The target was the PpiC domain of the foldase PrsA from Clostridium botulinum.

Target sequence: PNTMNVSHILVKTEDEAKKVKKRLDAKEDFAKVAKEVSQDGSKDKGGLLGDISYSDSNLDPTFLKAAIALKEGAISNPVHTQFGYHIIKINS

Starting antibody Fv: VH: QITLKESGPTLVKPTQTLTLTCTVSGFSLTDYGVNWIRQPPGKALEWLGVIYPGDYKRYNAAFMSRLTITKDNSKNQVVLTMNNMDPVDTATYYCARMPPSVIPRPLDYWGQGTLVTVSS VL: DIQMTQSPSSLSASVGDRVTITCKASQDISDNLAWYQQKPGKAPKLLIYDASTRFTGVPDRFSGSGYGTDFTFTISSLQPEDIATYFCQQYKSYPLTFGQGTKLEIK

Co-folded model of the target and the binder:
């Protein structure tokens, strides 16, 4: 069974998420941006969630579906869940 | 000041339905998840389930056939309903707050608990 | 389900002693481990989360370490008010599971 190593940044609004995406597309360090702006509990780990199974039942289904759709190294557009807006990165 | 307080009956008869209410203060149920945990006398804590800020719920599979967690955000209340109670369900029942995250987080504030005895 | 095994189940120590409690997970939980203190008749209190991070207001004498499956909780200099039962708890995956607890007494 395959896993993916996932990081993300959570913000409250779509506009904030778009700004995060823009900073990351400009090659700012993901972990640094996460520590600055993320509202998720993973903030202090630079947004790192760790290894997540493709069939993980612990995650929000919308988040999981979006993460599965990304290729290694990719950073998502804003993804809306019950928590707000996420920018998701697949590390490996 | 963050508080959680469990309330409900302290004695139920076998086969009856238990309803417990967790009343919260100092935070919003739209921002934090609330978990239910129980501790049978002399045994380890058992996680029962969680309700997330957006009303997603997760239940321990061992209890899910008879367990329901609901909430009313405007009343600051989370309600545990457990059907078909049995003497083995005698325990102290706690509610506890979980910080928001897409993954499970630690339970940062707990209620003091309420002992529920299931006996004929 | 991930099983959490604590040792010892009870412990007596003197004021000023260094106290160590261990917790072993049945599978890798990374650093997704919390330690709680529960005094008789009182609510559990979160002391340590993410294996080693002290929760707000927790005195420096409480610490935790570990990664993966083996975790240690330490009280560097035991105080009289530290009489309690201590629990570890994993939050890597649901269901959340707890160690059986360690009852700490002052002799």
């Amino acid at each position: 069974p395959n896993t993916m190593n996932v990081s993300h940044i959570l913000v409250k609004t779509e506009d904030e998420a778009k700004k995060v995406k823009k900073r990351l597309d400009a090659k700012e360090d993901f972990a640094k941006v996460a520590k600055e702006v993320s509202q998720d509990g993973s903030k202090d780990k630079g947004g790192l969630l760790g290894d997540i199974s493709y069939s993980d039942s612990n995650l929000d289904p919308t988040f999981l579906k979006a993460a599965i759709a990304l290729k290694e190294g990719a950073i998502s557009n804003p993804v809306h869940t019950q928590f707000g807006y996420h920018i998701i990165k697949i590390n490996s | 000041q963050i508080t959680l307080k469990e309330s409900g009956p302290t004695l139920v008869k076998p086969t009856q339905t238990l309803t417990l209410t967790c009343t919260v203060s100092g935070f919003s149920l739209t921002d934090y998840g609330v978990n239910w945990i129980r501790q049978p006398p002399g045994k380890a804590l058992e996680w029962l389930g969680v309700i997330y800020p957006g009303d997603y719920k997760r239940y321990n599979a061992a209890f899910m056939s008879r367990l329901t967690i609901t909430k009313d955000n405007s009343k600051n209340q989370v309600v545990l309903t457990m059907n078909n109670m049995d003497p083995v369900d005698t325990a102290t029942y706690y509610c506890a707050r979980m910080p928001p995250s897409v993954i499970p987080r630690p339970l940062d504030y707990w209620g003091q608990g309420t002992l529920v005895t299931v006996s004929s | 389900d991930i099983q959490m095994t604590q040792s010892p189940s009870s412990l007596s120590a003197s004021v000023g002693d260094r106290v160590t409690i261990t917790c072993k997970a049945s599978q890798d939980i990374s650093d997704n481990l919390a330690w709680y203190q529960q005094k008789p008749g009182k609510a559990p209190k979160l002391l340590i989360y993410d294996a080693s991070t002290r929760f707000t207001g927790v005195p420096d004498r409480f610490s935790g370490s570990g990664y993966g499956t083996d975790f240690t909780f330490t009280i560097s200099s035991l105080q009289p008010e530290d009489i309690a039962t201590y629990f570890c708890q994993q939050y890597k995956s649901y269901p959340l599971t707890f160690g059986q607890g360690t009852k700490l007494e002052i002799k």

All structures and binding outcomes here were predicted from modelled complexes, not measured.

## Round 1

Introducing H:Tyr56Trp/L:Tyr94Gln (H: and L: mark the binder's heavy and light chains, each numbered sequentially) slightly lowered predicted affinity. In CDR-H2, H:Tyr56 had rested on target Pro61, and the larger tryptophan also reached Leu59, Asp60 and Gln82. In CDR-L3, glutamine preserved the contacts with target Asn58. However, H:Arg58 let go of target Asn58 and Leu59, perhaps offsetting the added packing. The starting design stayed.

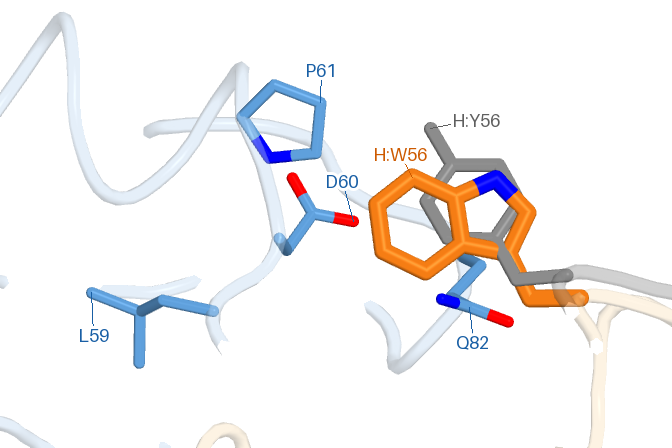
H:Tyr56Trp beside target Leu59, Asp60, Pro61 and Gln82, with the old side chain gray, the new one orange and target residues blue. The close-ups each come from a single predicted structure, whose polar contacts are dashed; the text follows the consensus of the predictions, so the two can differ.

## Round 2

H:Pro100Leu was a predicted improvement on the starting design. The CDR-H3 proline had only grazed the target, whereas leucine packed against target Phe83 and made a backbone-to-backbone hydrogen bond with Gly41. Proline lacks an amide hydrogen and restricts the backbone, so replacing it plausibly allowed that bond. Although some CDR-H2 contacts disappeared, the mutation was kept.

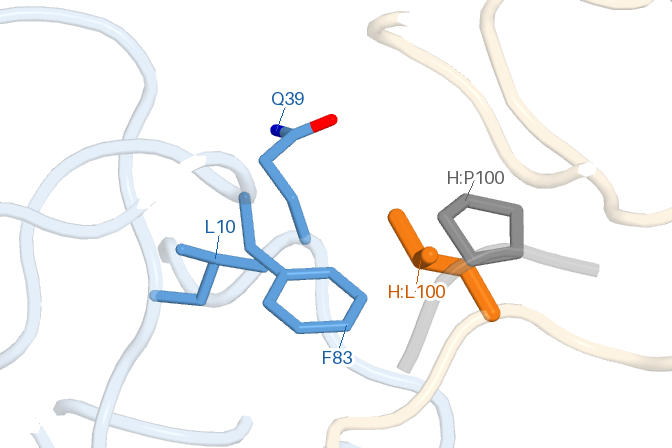
H:Pro100Leu with target Leu10, Gln39 and Phe83.

## Round 3

The H:Leu100Asp/H:Ser101His variant's modelled grip was far looser, and it was discarded. Previously, H:Leu100 had engaged target Gly41 and Phe83 while H:Ser101 hydrogen-bonded to target Asp40. The variant could not be placed reliably, so no new contacts could be read and neither mutation could be singled out.

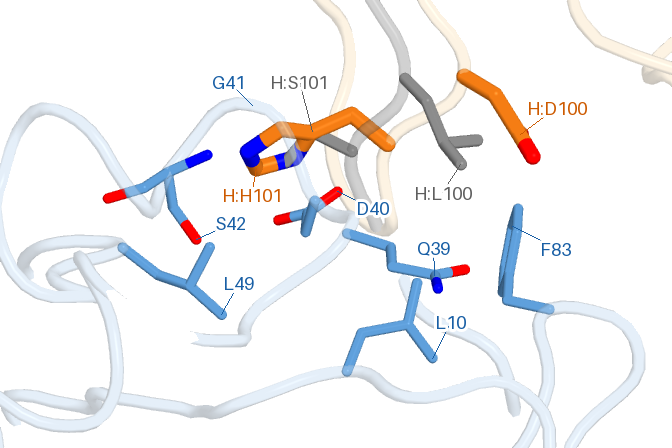
H:Leu100Asp/H:Ser101His with target residues including Asp40, Gly41 and Phe83.

## Round 4

With H:Arg58Lys present, the binder's computed hold stayed about the same. Lysine retained this CDR-H2 position's positive charge, its hydrogen bond to the target's Ser57 backbone and its packing on Asn58, but lost the bond to the Asn58 backbone. Elsewhere, L:Asp31 formed a salt bridge with target Lys45. With no net gain, arginine stayed.

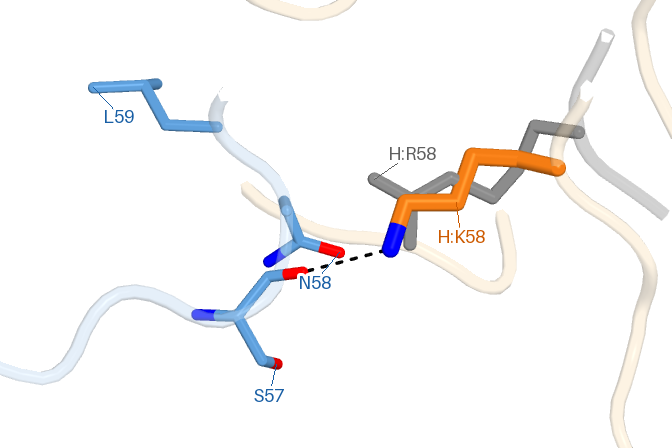
H:Arg58Lys beside target Ser57, Asn58 and Leu59.

## Round 5

Introducing H:Leu100Thr lowered predicted affinity. Threonine kept both the backbone bond to target Gly41 and the contact with Phe83, so the contacts did not explain the loss. Its shorter side chain, branched next to the backbone, may have fitted less well. Leucine was retained.

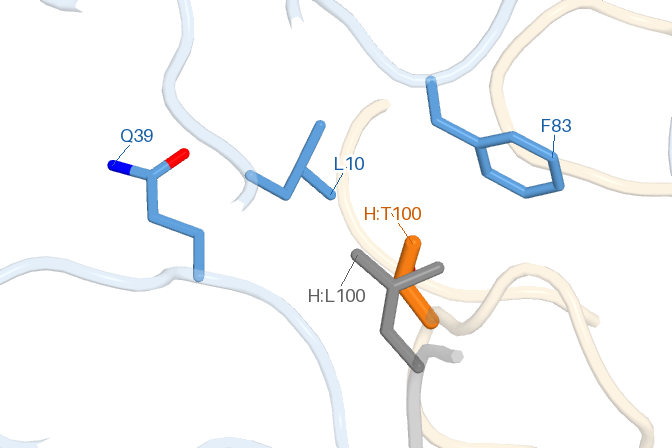
H:Leu100Thr with target Leu10, Gln39 and Phe83.

## Round 6

H:Tyr52Phe brought essentially no predicted change from the best design so far. Without its hydroxyl, this CDR-H2 ring no longer rested steadily on target Phe83. H:Arg58 also left target Asn58, while H:Pro104 and L:Lys92 gained contacts with it, possibly in compensation. Tyrosine stayed.

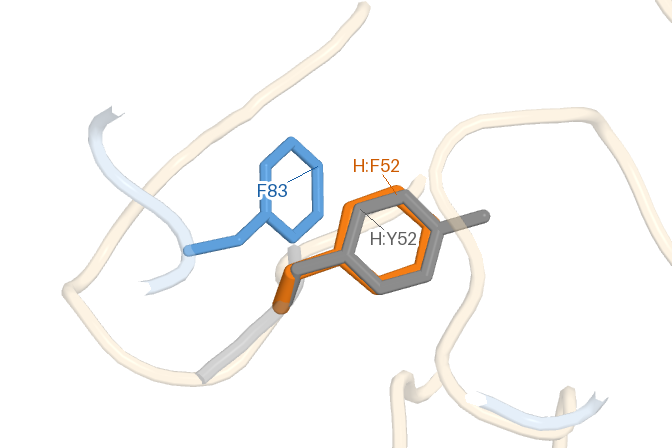
H:Tyr52Phe near target Phe83.

## Round 7

The H:Gly54His/L:Asp31Trp variant's modelled grip was far tighter than before. In CDR-H2, glycine had only brushed target Gln82, whereas histidine lay against both Gln82 and Phe83. In CDR-L1, an aspartate with no stable partner became a tryptophan resting on target Leu48 and Gly50. Both rings probably covered previously unused surface, though this round could not divide the credit. Both were carried forward.

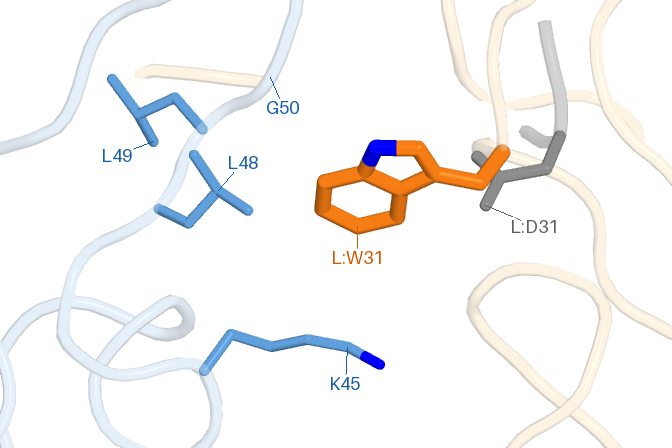
L:Asp31Trp with target Lys45, Leu48, Leu49 and Gly50.

## Round 8

With H:His54Lys in place, the predicted hold loosened. Lysine scarcely reached target Gln82 and gave up histidine's packing on Phe83, suggesting that a flexible, charged chain covered this patch less well than a compact ring. Histidine was retained.

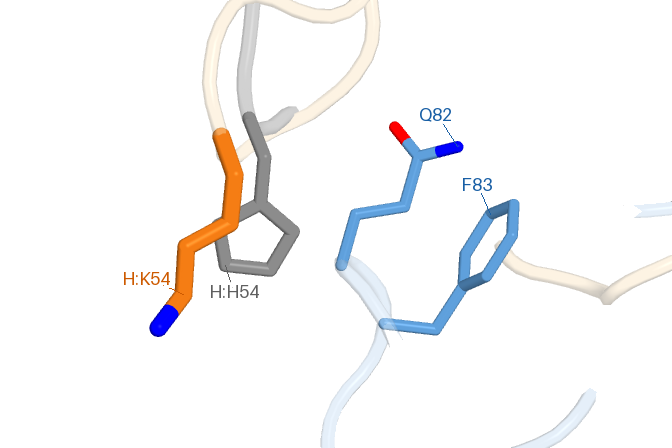
H:His54Lys beside target Gln82 and Phe83.

## Round 9

Introducing H:Ser101Val sharply lowered predicted affinity. Serine had hydrogen-bonded to target Asp40, whereas valine merely pressed against Asp40 and Gly41. Covering a carboxylate while removing its hydrogen-bond partner was probably costly. H:Arg105 also came near target Lys45, bringing like charges together. Serine stayed.

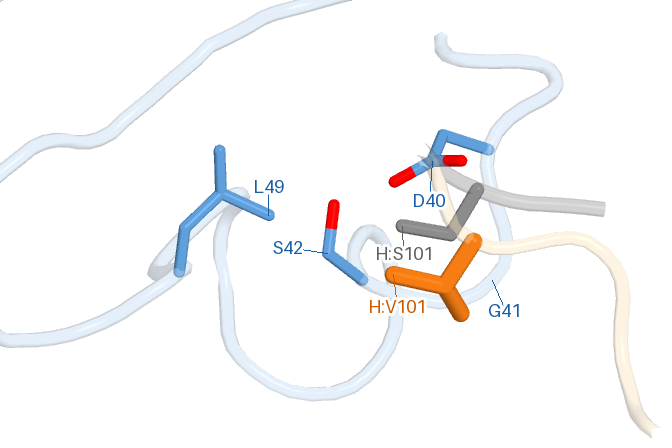
H:Ser101Val with target Asp40, Gly41, Ser42 and Leu49.

## Round 10

H:Arg58Lys, now tried on the newer design, was predicted to be about level with the best design so far. Arginine had bonded to the target backbone at Ser57 and Asn58, which lysine only skimmed. Those bonds therefore seemed to contribute little. The mutation was not kept.

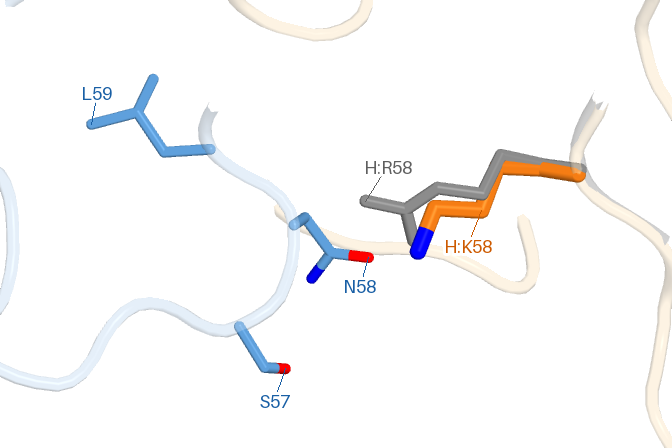
H:Arg58Lys near target Ser57, Asn58 and Leu59.

## Round 11

The L:Lys92Trp variant's computed grip was looser than before. This CDR-L3 lysine had hydrogen-bonded to the backbone of target Asp51, where tryptophan offered only packing. Nearby, L:Tyr94 lost its backbone bond to target Asn58. The added bulk apparently did not repay the lost polar contacts, and lysine stayed.

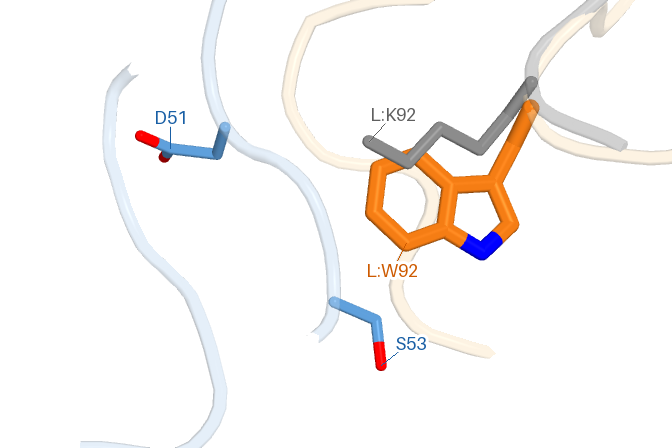
L:Lys92Trp beside target Asp51 and Ser53.

## Round 12

With H:Ser101Lys/H:Val102His present, the predicted hold loosened greatly. H:Ser101 had bonded to target Asp40, and H:Val102 had nestled among target His8, Leu49, Phe63 and Phe83. Two larger, polar residues may not have fitted there, but no dependable bound arrangement emerged to show this. The pair was dropped.

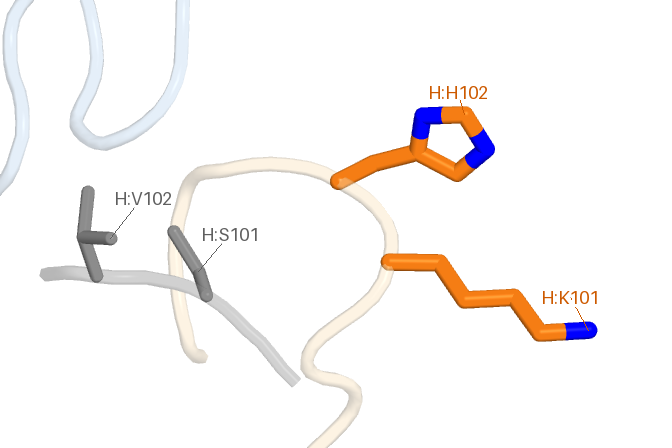
H:Ser101Lys/H:Val102His, with the old binder laid onto the new pose and no target residue close enough to draw.

## Round 13

Introducing H:Leu100His/L:Thr53Tyr lowered predicted affinity. Histidine preserved leucine's contacts with target Gly41 and Phe83, and the CDR-L2 tyrosine, like threonine, hardly met target Lys45. Elsewhere, new hydrogen bonds formed, but H:Arg58 lost its bonds to the target backbone and L:Asp50 approached the similarly charged target Asp44. Neither mutation could be blamed alone, and neither was kept.

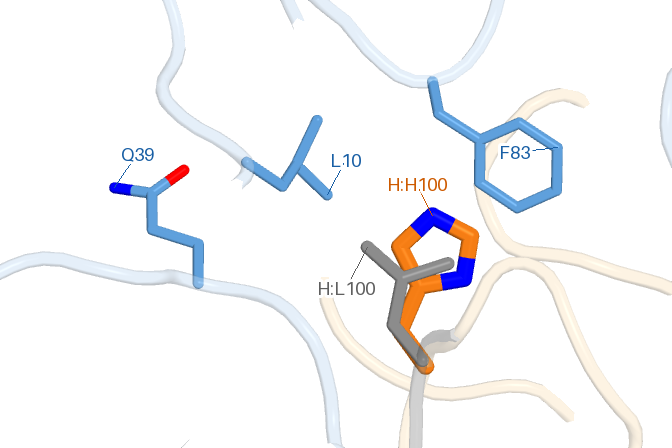
H:Leu100His with target Leu10, Gln39 and Phe83.

## Round 14

H:His54Leu was a large predicted regression from the best design so far. Leucine still packed against target Gln82 and Phe83, so the contacts did not account for so large a drop. Histidine's flat, polar ring may have suited the neighbouring amide and aromatic groups better than either leucine or lysine did. It was retained.

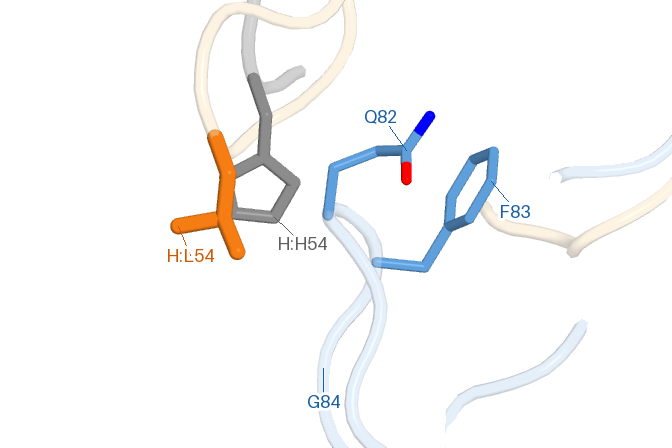
H:His54Leu beside target Gln82, Phe83 and Gly84.

## Round 15

The L:Trp31Asp variant's modelled grip was looser than before. Restoring aspartate exchanged packing on target Leu48 and Gly50 for a salt bridge with Lys45. This reversal isolated tryptophan as a contributor to the gain in round 7, probably because burying a broad ring was worth more than a charge pair competing with water. Tryptophan stayed.

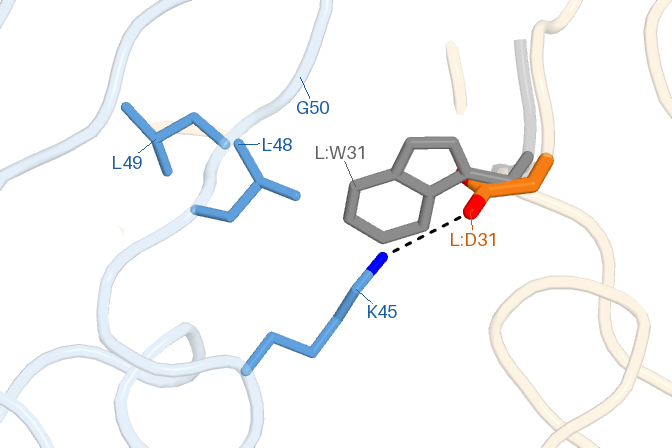
L:Trp31Asp with target Lys45, Leu48, Leu49 and Gly50.

## Round 16

With L:Trp31Ser/L:Tyr94Thr in place, the computed hold became far weaker. Serine lost tryptophan's packing and found no steady partner. Threonine kept the backbone bond to target Asn58 and added further hydrogen bonding to it, while H:Tyr52 left target Phe83. Given round 15, losing tryptophan probably explained part of the drop, but threonine's share was unknown. The pair was discarded.

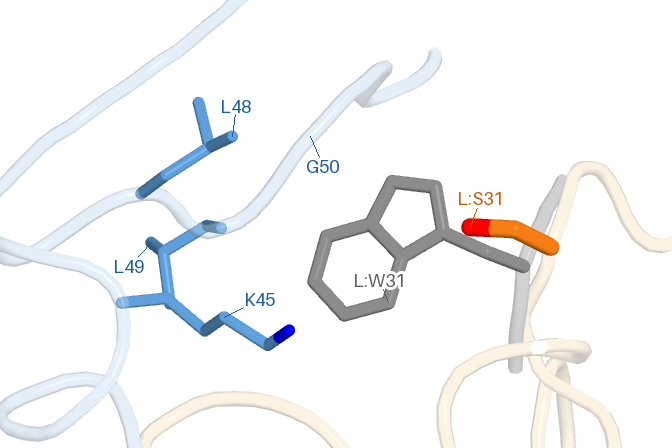
L:Trp31Ser near target Lys45, Leu48, Leu49 and Gly50.

## Round 17

Introducing H:Leu100Asn left predicted affinity about the same, so leucine stayed. Asparagine maintained the backbone bond to target Gly41 and the packing on Phe83. Although polar, it resembles leucine in size and branch point, unlike threonine or histidine. Shape thus appeared to matter more here than hydrophobicity.

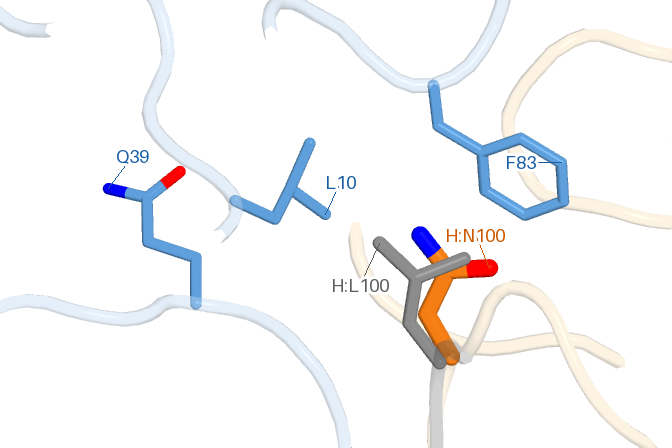
H:Leu100Asn with target Leu10, Gln39 and Phe83.

## Round 18

The H:Val102His variant's predicted grip was far looser. Histidine kept the backbone bond to target Asp40 and the packing on Phe63 and Phe83, but traded His8 and Leu49 for Leu59, Asp60 and His86. Meanwhile, H:Leu100 lost its bond to target Gly41, and H:Tyr52 and H:His54 each lost packing. The larger, polar ring probably suited this mostly hydrophobic pocket poorly and disturbed its neighbours. Valine was retained.

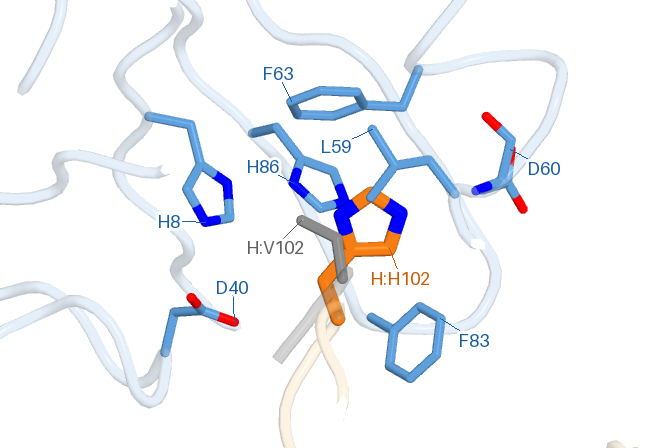
H:Val102His among target His8, Asp40, Leu59, Asp60, Phe63, Phe83 and His86.

## Round 19

With H:Pro106Glu present, the predicted hold tightened slightly. Neither residue at this CDR-H3 position made lasting contact with the target. Elsewhere, H:Arg58 lost its bonds to the target backbone and L:Asp50 lost a salt bridge with target Lys45, so the contacts left the small gain unexplained. The mutation was kept.

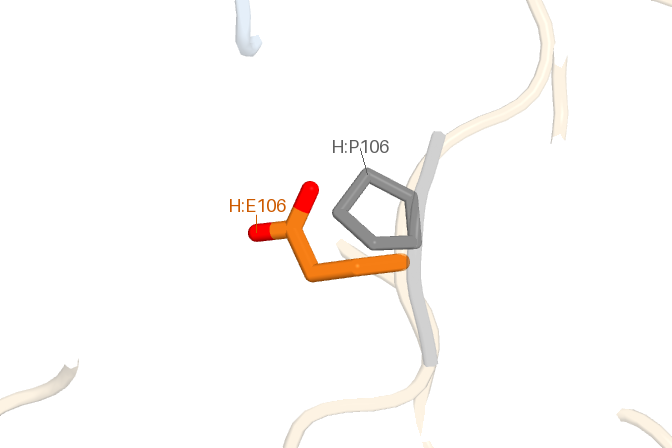
H:Pro106Glu, with no target residue close enough to draw.

## The final design and what the predictions favored

The best design overall carried H:Gly54His/H:Pro100Leu/H:Pro106Glu/L:Asp31Trp. It was predicted to bind far better than the starting design, with a confidently modelled interface.

Final sequence: VH: QITLKESGPTLVKPTQTLTLTCTVSGFSLTDYGVNWIRQPPGKALEWLGVIYPHDYKRYNAAFMSRLTITKDNSKNQVVLTMNNMDPVDTATYYCARMPLSVIPRELDYWGQGTLVTVSS VL: DIQMTQSPSSLSASVGDRVTITCKASQDISWNLAWYQQKPGKAPKLLIYDASTRFTGVPDRFSGSGYGTDFTFTISSLQPEDIATYFCQQYKSYPLTFGQGTKLEIK

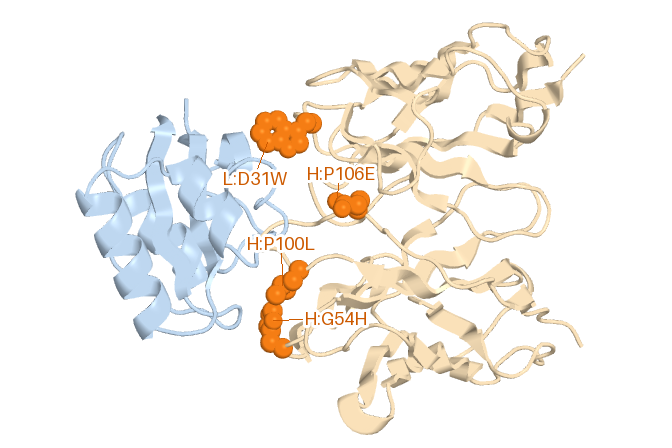
The whole final complex, with the target pale blue, the binder pale orange and side chains that differ from the start as orange spheres.

The predictions favored an interface centred on CDR-H3. H:Val102 supplied a small hydrophobic side chain for the pocket formed by target His8, Leu49, Leu59, Phe63 and Phe83, and H:Ser101 supplied a small hydrogen-bond donor for target Asp40. Position H:100 did best with leucine or the similarly shaped asparagine, lying against target Phe83 with its backbone bonded to Gly41.

Around that core, the predictions favored rings: H:His54 against target Gln82 and Phe83, and L:Trp31 across target Leu48 to Gly50. L:Lys92, bonded to the target's Asp51 backbone, was preferred to tryptophan, while H:52 and H:58 tolerated conservative changes.

The changes to avoid were valine at H:101, a bulky polar residue at H:102, proline or threonine at H:100, and loss of the ring at H:54 or L:31. Extra contacts alone did not ensure better predicted binding, especially when they came at the expense of these positions.